# A minibinder against an Atribacterota nuclease domain

The starting design was a 63-residue minibinder that rested its third and fourth helices against a Phage-Barnase-EndoU-ColicinE5/D-RelE like nuclease 2 domain-containing protein from Atribacterota. Structures and binding outcomes here were all predicted by computation, not measured.

Target sequence: MEIVCFPSDIDPDGKLYVDEKLEKYKRDYLTYILQFKDAERKLRRDIDREQFDIYVRTEHITYIDGELWEFRFPKQSKRGVLRVYFAFSTIKNDKIILFDCEVKTKKQSNTKTAMKRLRIYRKWEKEVKNHEGKKPKGSI

Starting design: MTIEEFVKEIKKMKNVEDMVKAIKKYAKEKKMSLFIVAARVANQLKDGKSRKKFKKAYELLKQ

Co-folded model of the target and the binder:
């Protein structure tokens, strides 16, 4: 499974928001970040997506709503849970994009930033699909 | 059968249990991960009614 950090596909020189935000959590939540990084490594090597299905069944990966999913590490804790918000590519099979992350002790999730970035990414994907399936625009 | 054609059939289903059975069958026939199929279905559901039914189907698929 390919895993990329928004906005790398759109802006290769742009700030990798999830990677930078995880650095801010390292001091207080290093173990959570290591669990997430281990999951990324396992998913990148995941043949036939058996590991993905295991993470969903164990609730380390959960569907939220619409097109949005989250990683959860640990599954449950009084200290909070690291949540990493992601969605699947509509262009490339077996690719996910990380949009935002947070550590929350409260049940209420804050998906606003992830949803904003997802909307930007979906608009970009629509433009890519138009160029792949059609003649280039402005070919004069 | 493409995923786009499959989602059209999924949208016609009134019963959450029928959605679950169809997703399982499609994943088995295509030799795909169950939850990858579920994710692709979710990506193509745009209306609130279909999304609500899908979320119920997703909870049953996890069992």
């Amino acid at each position: 499974m390919e895993i990329v950090c928004f906005p790398s596909d759109i802006d290769p020189d742009g700030k990798l928001y999830v990677d930078e935000k995880l650095e801010k959590y390292k001091r207080d939540y290093l173990t959570y970040i290591l669990q997430f990084k281990d999951a990324e490594r396992k998913l990148r090597r995941d043949i036939d997506r058996e590991q993905f299905d295991i993470y969903v069944r164990t609730e380390h990966i959960t569907y939220i709503d619409g097109e949005l999913w989250e990683f959860r590490f640990p599954k449950q804790s009084k200290r909070g849970v690291l949540r990493v918000y992601f969605a699947f590519s509509t262009i490339k099979n077996d690719k996910i994009i990380l949009f935002d992350c947070e550590v929350k002790t409260k049940k209420q999730s804050n998906t606003k930033t992830a949803m904003k970035r997802l909307r930007i990414y979906r608009k970009w994907e629509k433009e890519v699909k138009n160029h792949e399936g059609k003649k280039p625009k402005g070919s004069i | 059968m493409t995923i786009e054609e499959f989602v059209k059939e999924i949208k016609k289903m009134k019963n959450v249990e029928d959605m679950v059975k169809a997703i399982k069958k499609y994943a088995k026939e295509k030799k795909m991960s169950l939850f990858i199929v579920a994710a692709r279905v979710a990506n193509q559901l745009k209306d609130g009614k279909s999304r609500k039914k899908f979320k119920k189907a997703y909870e049953l698929l996890k069992q």

Binder helix 3 lay across a hydrophobic patch formed by target F52, V56, W69 and F88, while helix 4 ran past target Y63. Each mutant was compared with the template, the best design up to that point. Mutations always refer to the binder.

## The charged edge of helix 4

R51I replaced an arginine that rested against target G66. Predicted affinity went down. Isoleucine still reached G66, but binder N43 lost its hydrogen bond to the target's F88 backbone. A positive charge may suit this spot, which lies near target D65 and E67.

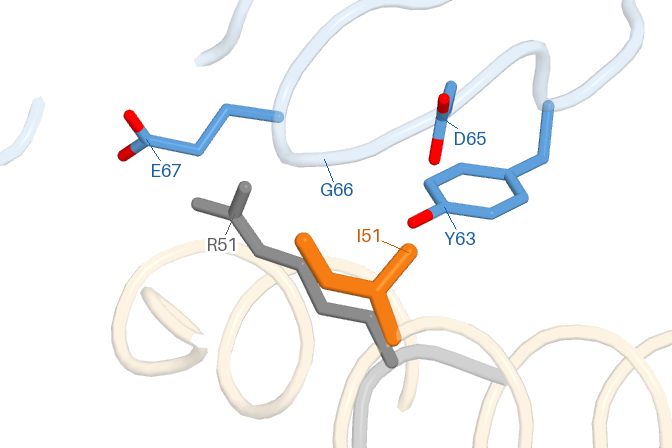
R51I beside target Y63, D65, G66 and E67, with the old side chain in gray, the new one in orange and target residues in blue. Dashes in these pictures mark polar contacts in a single prediction; the text counts only contacts that most of the models share.

K62E reversed the charge of a lysine that touched target V56, hydrogen-bonded through its backbone to target R57 and formed a salt bridge with target E59. The modelled complex seemed far more loosely bound. Glutamate only grazed V56 and R57, and binder K55 and Y58 lost contacts too. Repulsion from target E59 probably loosened this end of the helix.

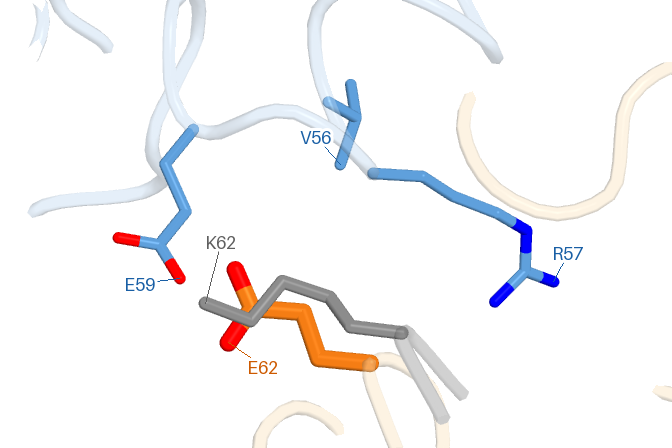
K62E with target V56, R57 and E59.

## Helix 3 and the hydrophobic patch

In L34F+F35N+R40K+R51K, the main contact at stake belonged to F35, which nestled among target F52, D53, V56 and R57. Binder L34 brushed target D53 and R57, R40 engaged N93 and D94, and R51 touched G66. The predicted verdict was strongly destabilizing for binding. No reliable pose emerged. Putting a polar residue in place of the aromatic ring was a plausible cause, though it was not isolated.

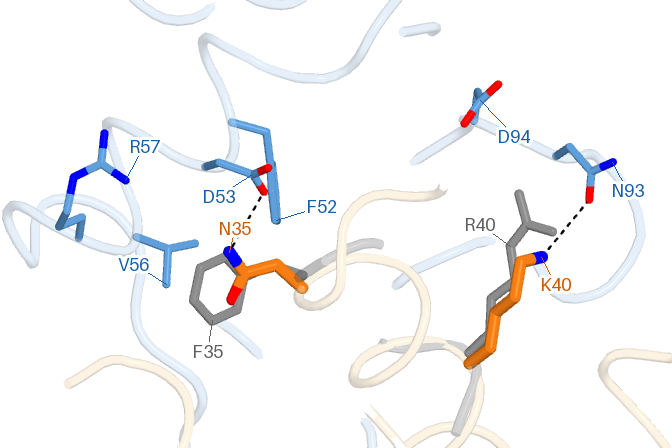
F35N and R40K with target F52, D53, V56, R57, N93 and D94.

F35R changed only that phenylalanine, whose ring sat against target F52 and V56. Predicted affinity fell sharply. The mutant could not be placed with confidence, probably because this largely nonpolar site offered a buried charge little compensation for leaving water.

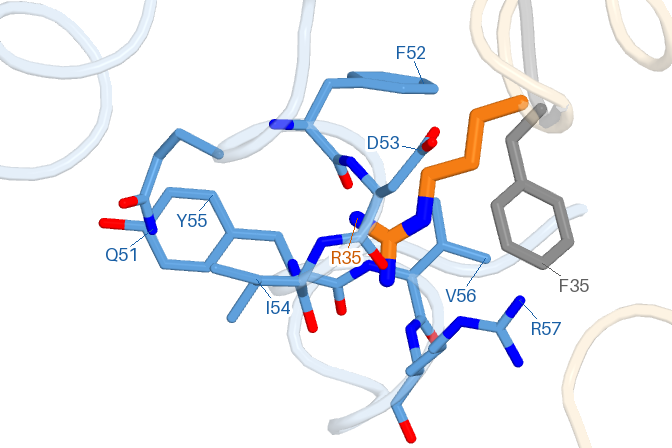
F35R superimposed on the template's pose, with target residues Q51 through R57.

A39K lengthened an alanine tucked against target W69 and F88. The complex was predicted to be much more loosely bound, and its arrangement became uncertain. A space that suited a methyl group likely had no room for a long, charged side chain.

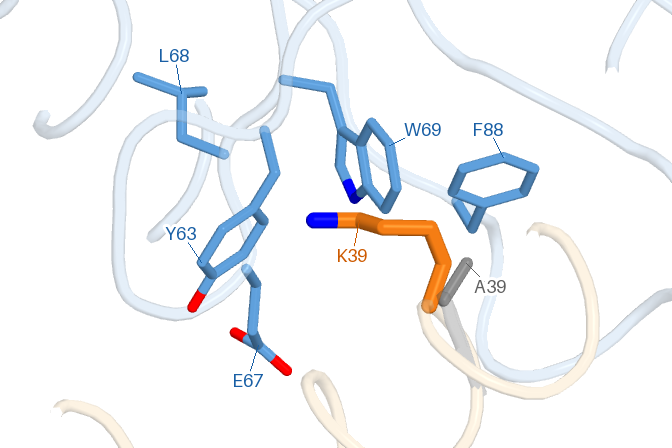
A39K superimposed on the template's pose, with target Y63, E67, W69 and F88.

S33D altered the loop just before helix 3, where serine touched target R49 and hydrogen-bonded to target D53. The change was computed to be highly destabilizing for binding, leaving no dependable pose. Aspartate presumably set one negative charge against another at D53.

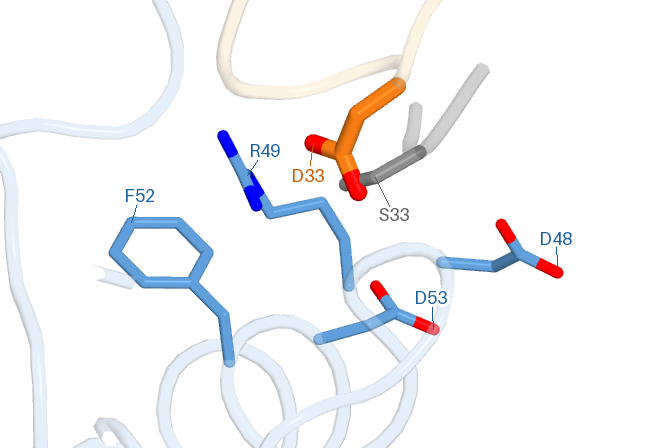
S33D with target D48, R49, F52 and D53.

S33D+L34M+F35L+Q63S changed that same serine, the phenylalanine on the hydrophobic patch, and L34 and Q63, which both skimmed target R57. Predicted affinity dropped steeply, again without a trustworthy pose. S33D had done as much alone, so little could be learned about the other mutations.

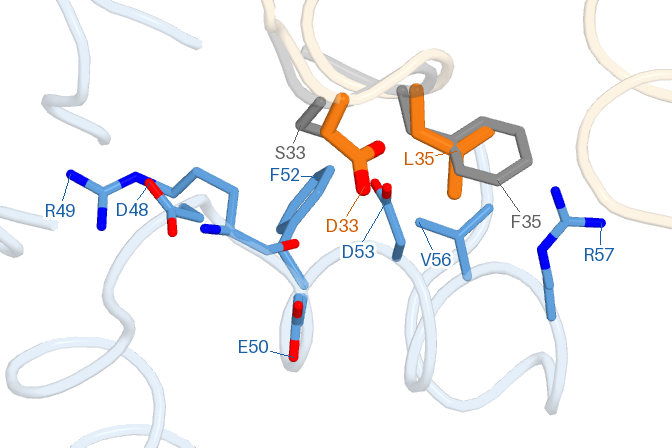
F35L and S33D superimposed on the template's pose, with target R49, F52, D53, V56 and R57.

## Position 40 and the target loops

I36A+R40L+L45F+Y58F spanned both helices. I36 leaned on target R49, F52 and F88, R40 paired with target D94, and L45 had no lasting contact. Y58 lay against target V56, Y63 and W69 and hydrogen-bonded to the Y63 backbone. The modelled complex seemed much more weakly held and had no well-defined pose. Reduced hydrophobic bulk and lost polar groups could both have contributed.

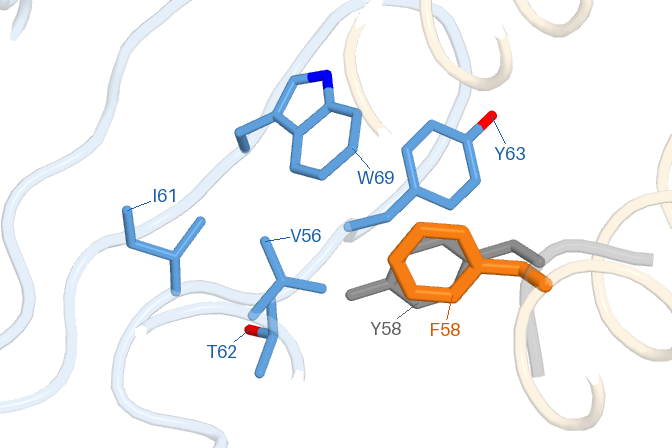
Y58F with target V56, I61, T62, Y63 and W69.

R40Q changed only the arginine that touched target N93 and formed a salt bridge with D94. The predicted verdict was stabilizing for binding, and this mutant became the template. Glutamine gave up the salt bridge but kept touching N93 and hydrogen-bonded to the backbones of target S89 and N93. Binder M32, L34 and I36 gained contacts with target N93, D53 and M1, respectively. The shorter, neutral amide probably fitted this loop better, and exposed salt bridges often contribute little because water competes for both charges.

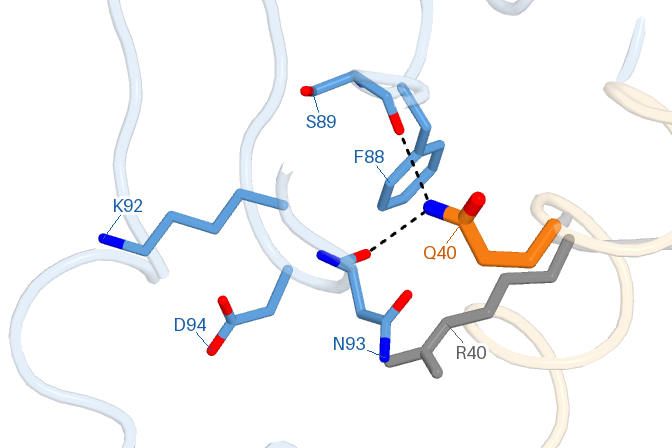
R40Q with target F88, S89, K92, N93 and D94.

R51I was then made on the R40Q template, again replacing the arginine beside target G66. Predicted affinity decreased. The G66 contact survived, but Q40 lost its bond to target S89, and the new M32 and I36 contacts disappeared. Why those distant contacts changed was unclear, but arginine was favored in both backgrounds.

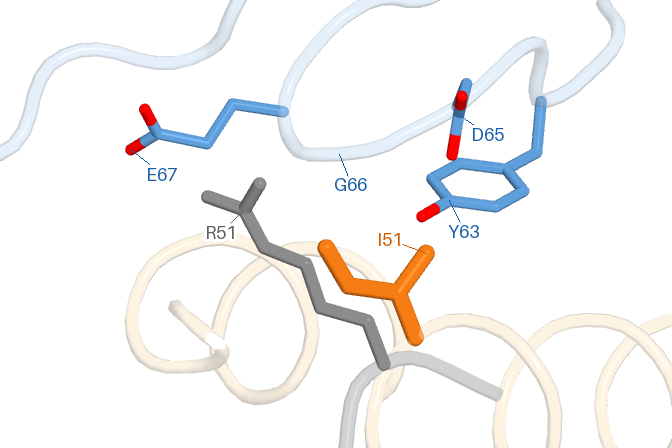
R51I on the R40Q template, with target Y63, D65, G66 and E67.

## Around target W69 and Y63

V16P+V20A+A39G+Q44R changed the alanine against target W69 and F88, along with three residues that had no persistent target contact. The modelled complex seemed more tightly bound, and all four mutations were carried forward in the template. G39 only brushed W69 and F88, R44 grazed target T90, and P16 and A20 in helix 2 made no stable contact. These contacts did not explain the gain. Helix 3 may have settled more comfortably, but no single mutation could be credited.

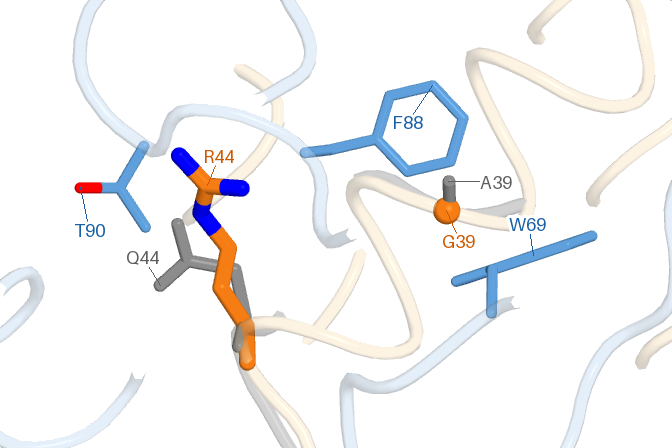
A39G and Q44R with target W69, F88 and T90.

F35K+A38V+R44S+L61Y replaced the phenylalanine against target F52 and V56, two residues lightly touching target W69 and T90, and L61, whose backbone bonded to target R57. The set was predicted to be severely destabilizing for binding. No convincing pose was found. Lysine at position 35 was a likely contributor, given the earlier result with arginine.

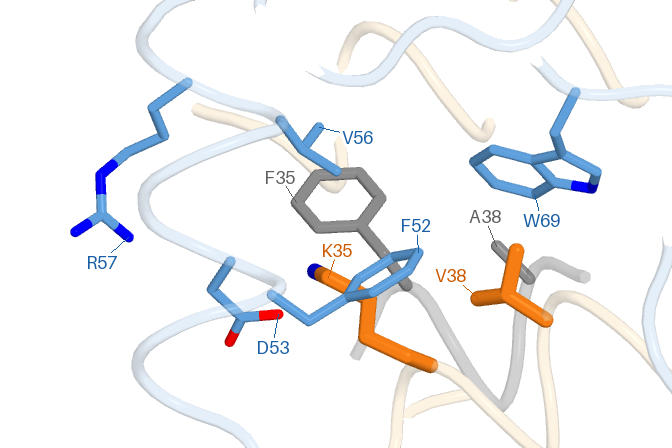
F35K and A38V with target F52, D53, V56, R57 and W69.

F35L exchanged the ring among target F52, D53, V56 and R57 for a branched hydrophobic side chain. Predicted affinity went far down. Leucine kept F52 and V56 and reached target I61, W69 and F88, but left D53 and R57. The hydrogen bonds from binder residues 33, 34 and 35 to D53 all vanished, as did the contact between I36 and target F88. Hydrophobicity alone seemed insufficient: the ring's size and shape probably held the start of helix 3 in position.

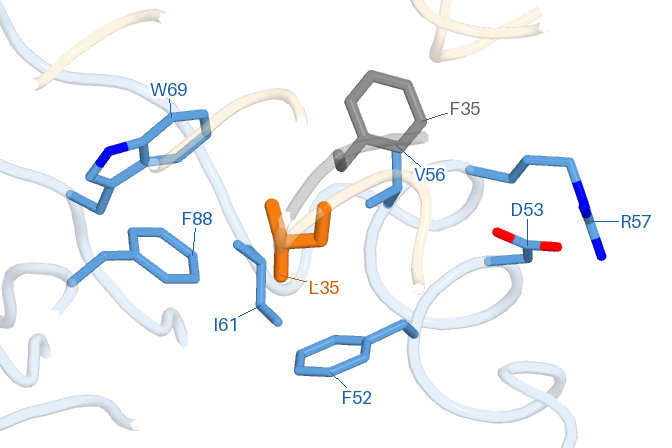
F35L with target F52, D53, V56, R57, I61, W69 and F88.

K28D+S33G+Y58V+E59K removed the serine bonded to target D53 and the tyrosine against target V56, Y63 and W69. Binder K28 and E59 had no regular target contact. The modelled complex seemed about as tightly bound, so the template was kept. G33 and V58 made only glancing contacts, while binder A38 gained packing against target W69 and K62 against V56, perhaps compensating. In this combination, neither the serine nor the tyrosine was essential.

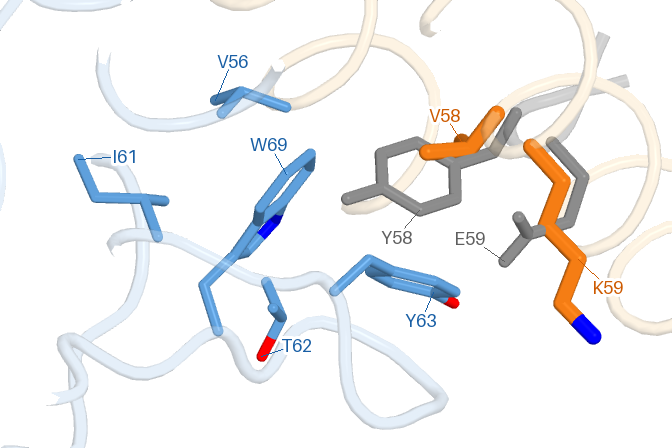
Y58V and E59K with target V56, I61, T62, Y63 and W69.

I36T+A38P+F54M+Q63G touched both helices. I36 contacted target M1, R49, F52 and F88, A38 brushed W69, F54 rested on Y63, and the Q63 backbone bonded to R57. The computed verdict was strongly destabilizing for binding. Threonine retained only F52 and F88, and the other three positions lost steady contact, despite some gains elsewhere. Thinner packing and a proline distorting helix 3 were both plausible causes.

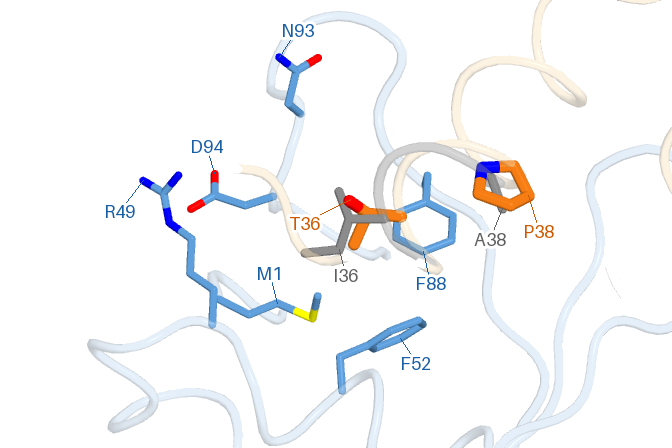
I36T and A38P with target M1, R49, F52, F88, N93 and D94.

F35L+N43Y+Y58F+L61E combined the ring-to-leucine swap with changes to three hydrogen-bonding residues. N43 bonded to target R122 and the F88 backbone, Y58 to the target's Y63 backbone, and L61 through its own backbone to target R57. Predicted affinity fell greatly, and the pose was unresolved. F35L alone could account for a large loss, although bulky tyrosine at position 43 may have added to it.

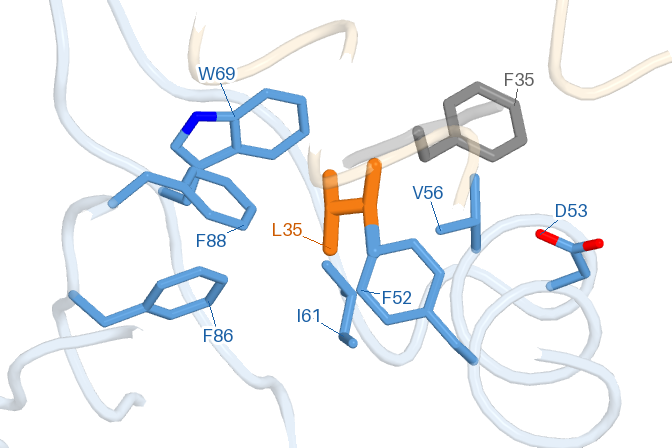
F35L with target F52, V56, I61, W69, F86 and F88.

## The interface as a whole

The best design was V16P+V20A+A39G+R40Q+Q44R. It had a confidently modelled interface and was predicted to bind far better than the starting design.

Final design: MTIEEFVKEIKKMKNPEDMAKAIKKYAKEKKMSLFIVAGQVANRLKDGKSRKKFKKAYELLKQ

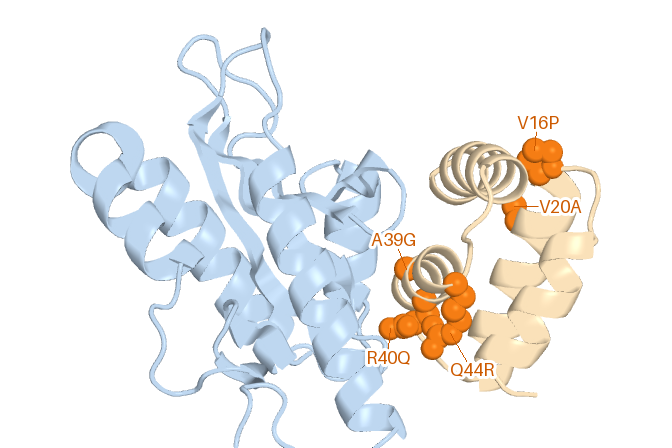
The final complex, with the target in pale blue, the binder in pale orange and side chains differing from the start as orange spheres.

The predictions favored a binder anchored by phenylalanine at position 35, against target F52 and V56, with nearby hydrogen bonds to target D53. They favored a small residue at 39, facing target W69 and F88, and glutamine at 40 for the backbone of the target's S89–N93 loop. On helix 4, arginine at 51 and lysine at 62 suited the acidic surroundings. Binder I36 and F54 supplied hydrophobic packing and N43 supplied hydrogen bonds, though none was changed alone, while position 58 appeared more forgiving.

The predictions disfavored negative charge at binder positions 33 and 62, beside target D53 and E59, a long charged side chain at 39, isoleucine at 51, and every replacement tried for F35, even leucine.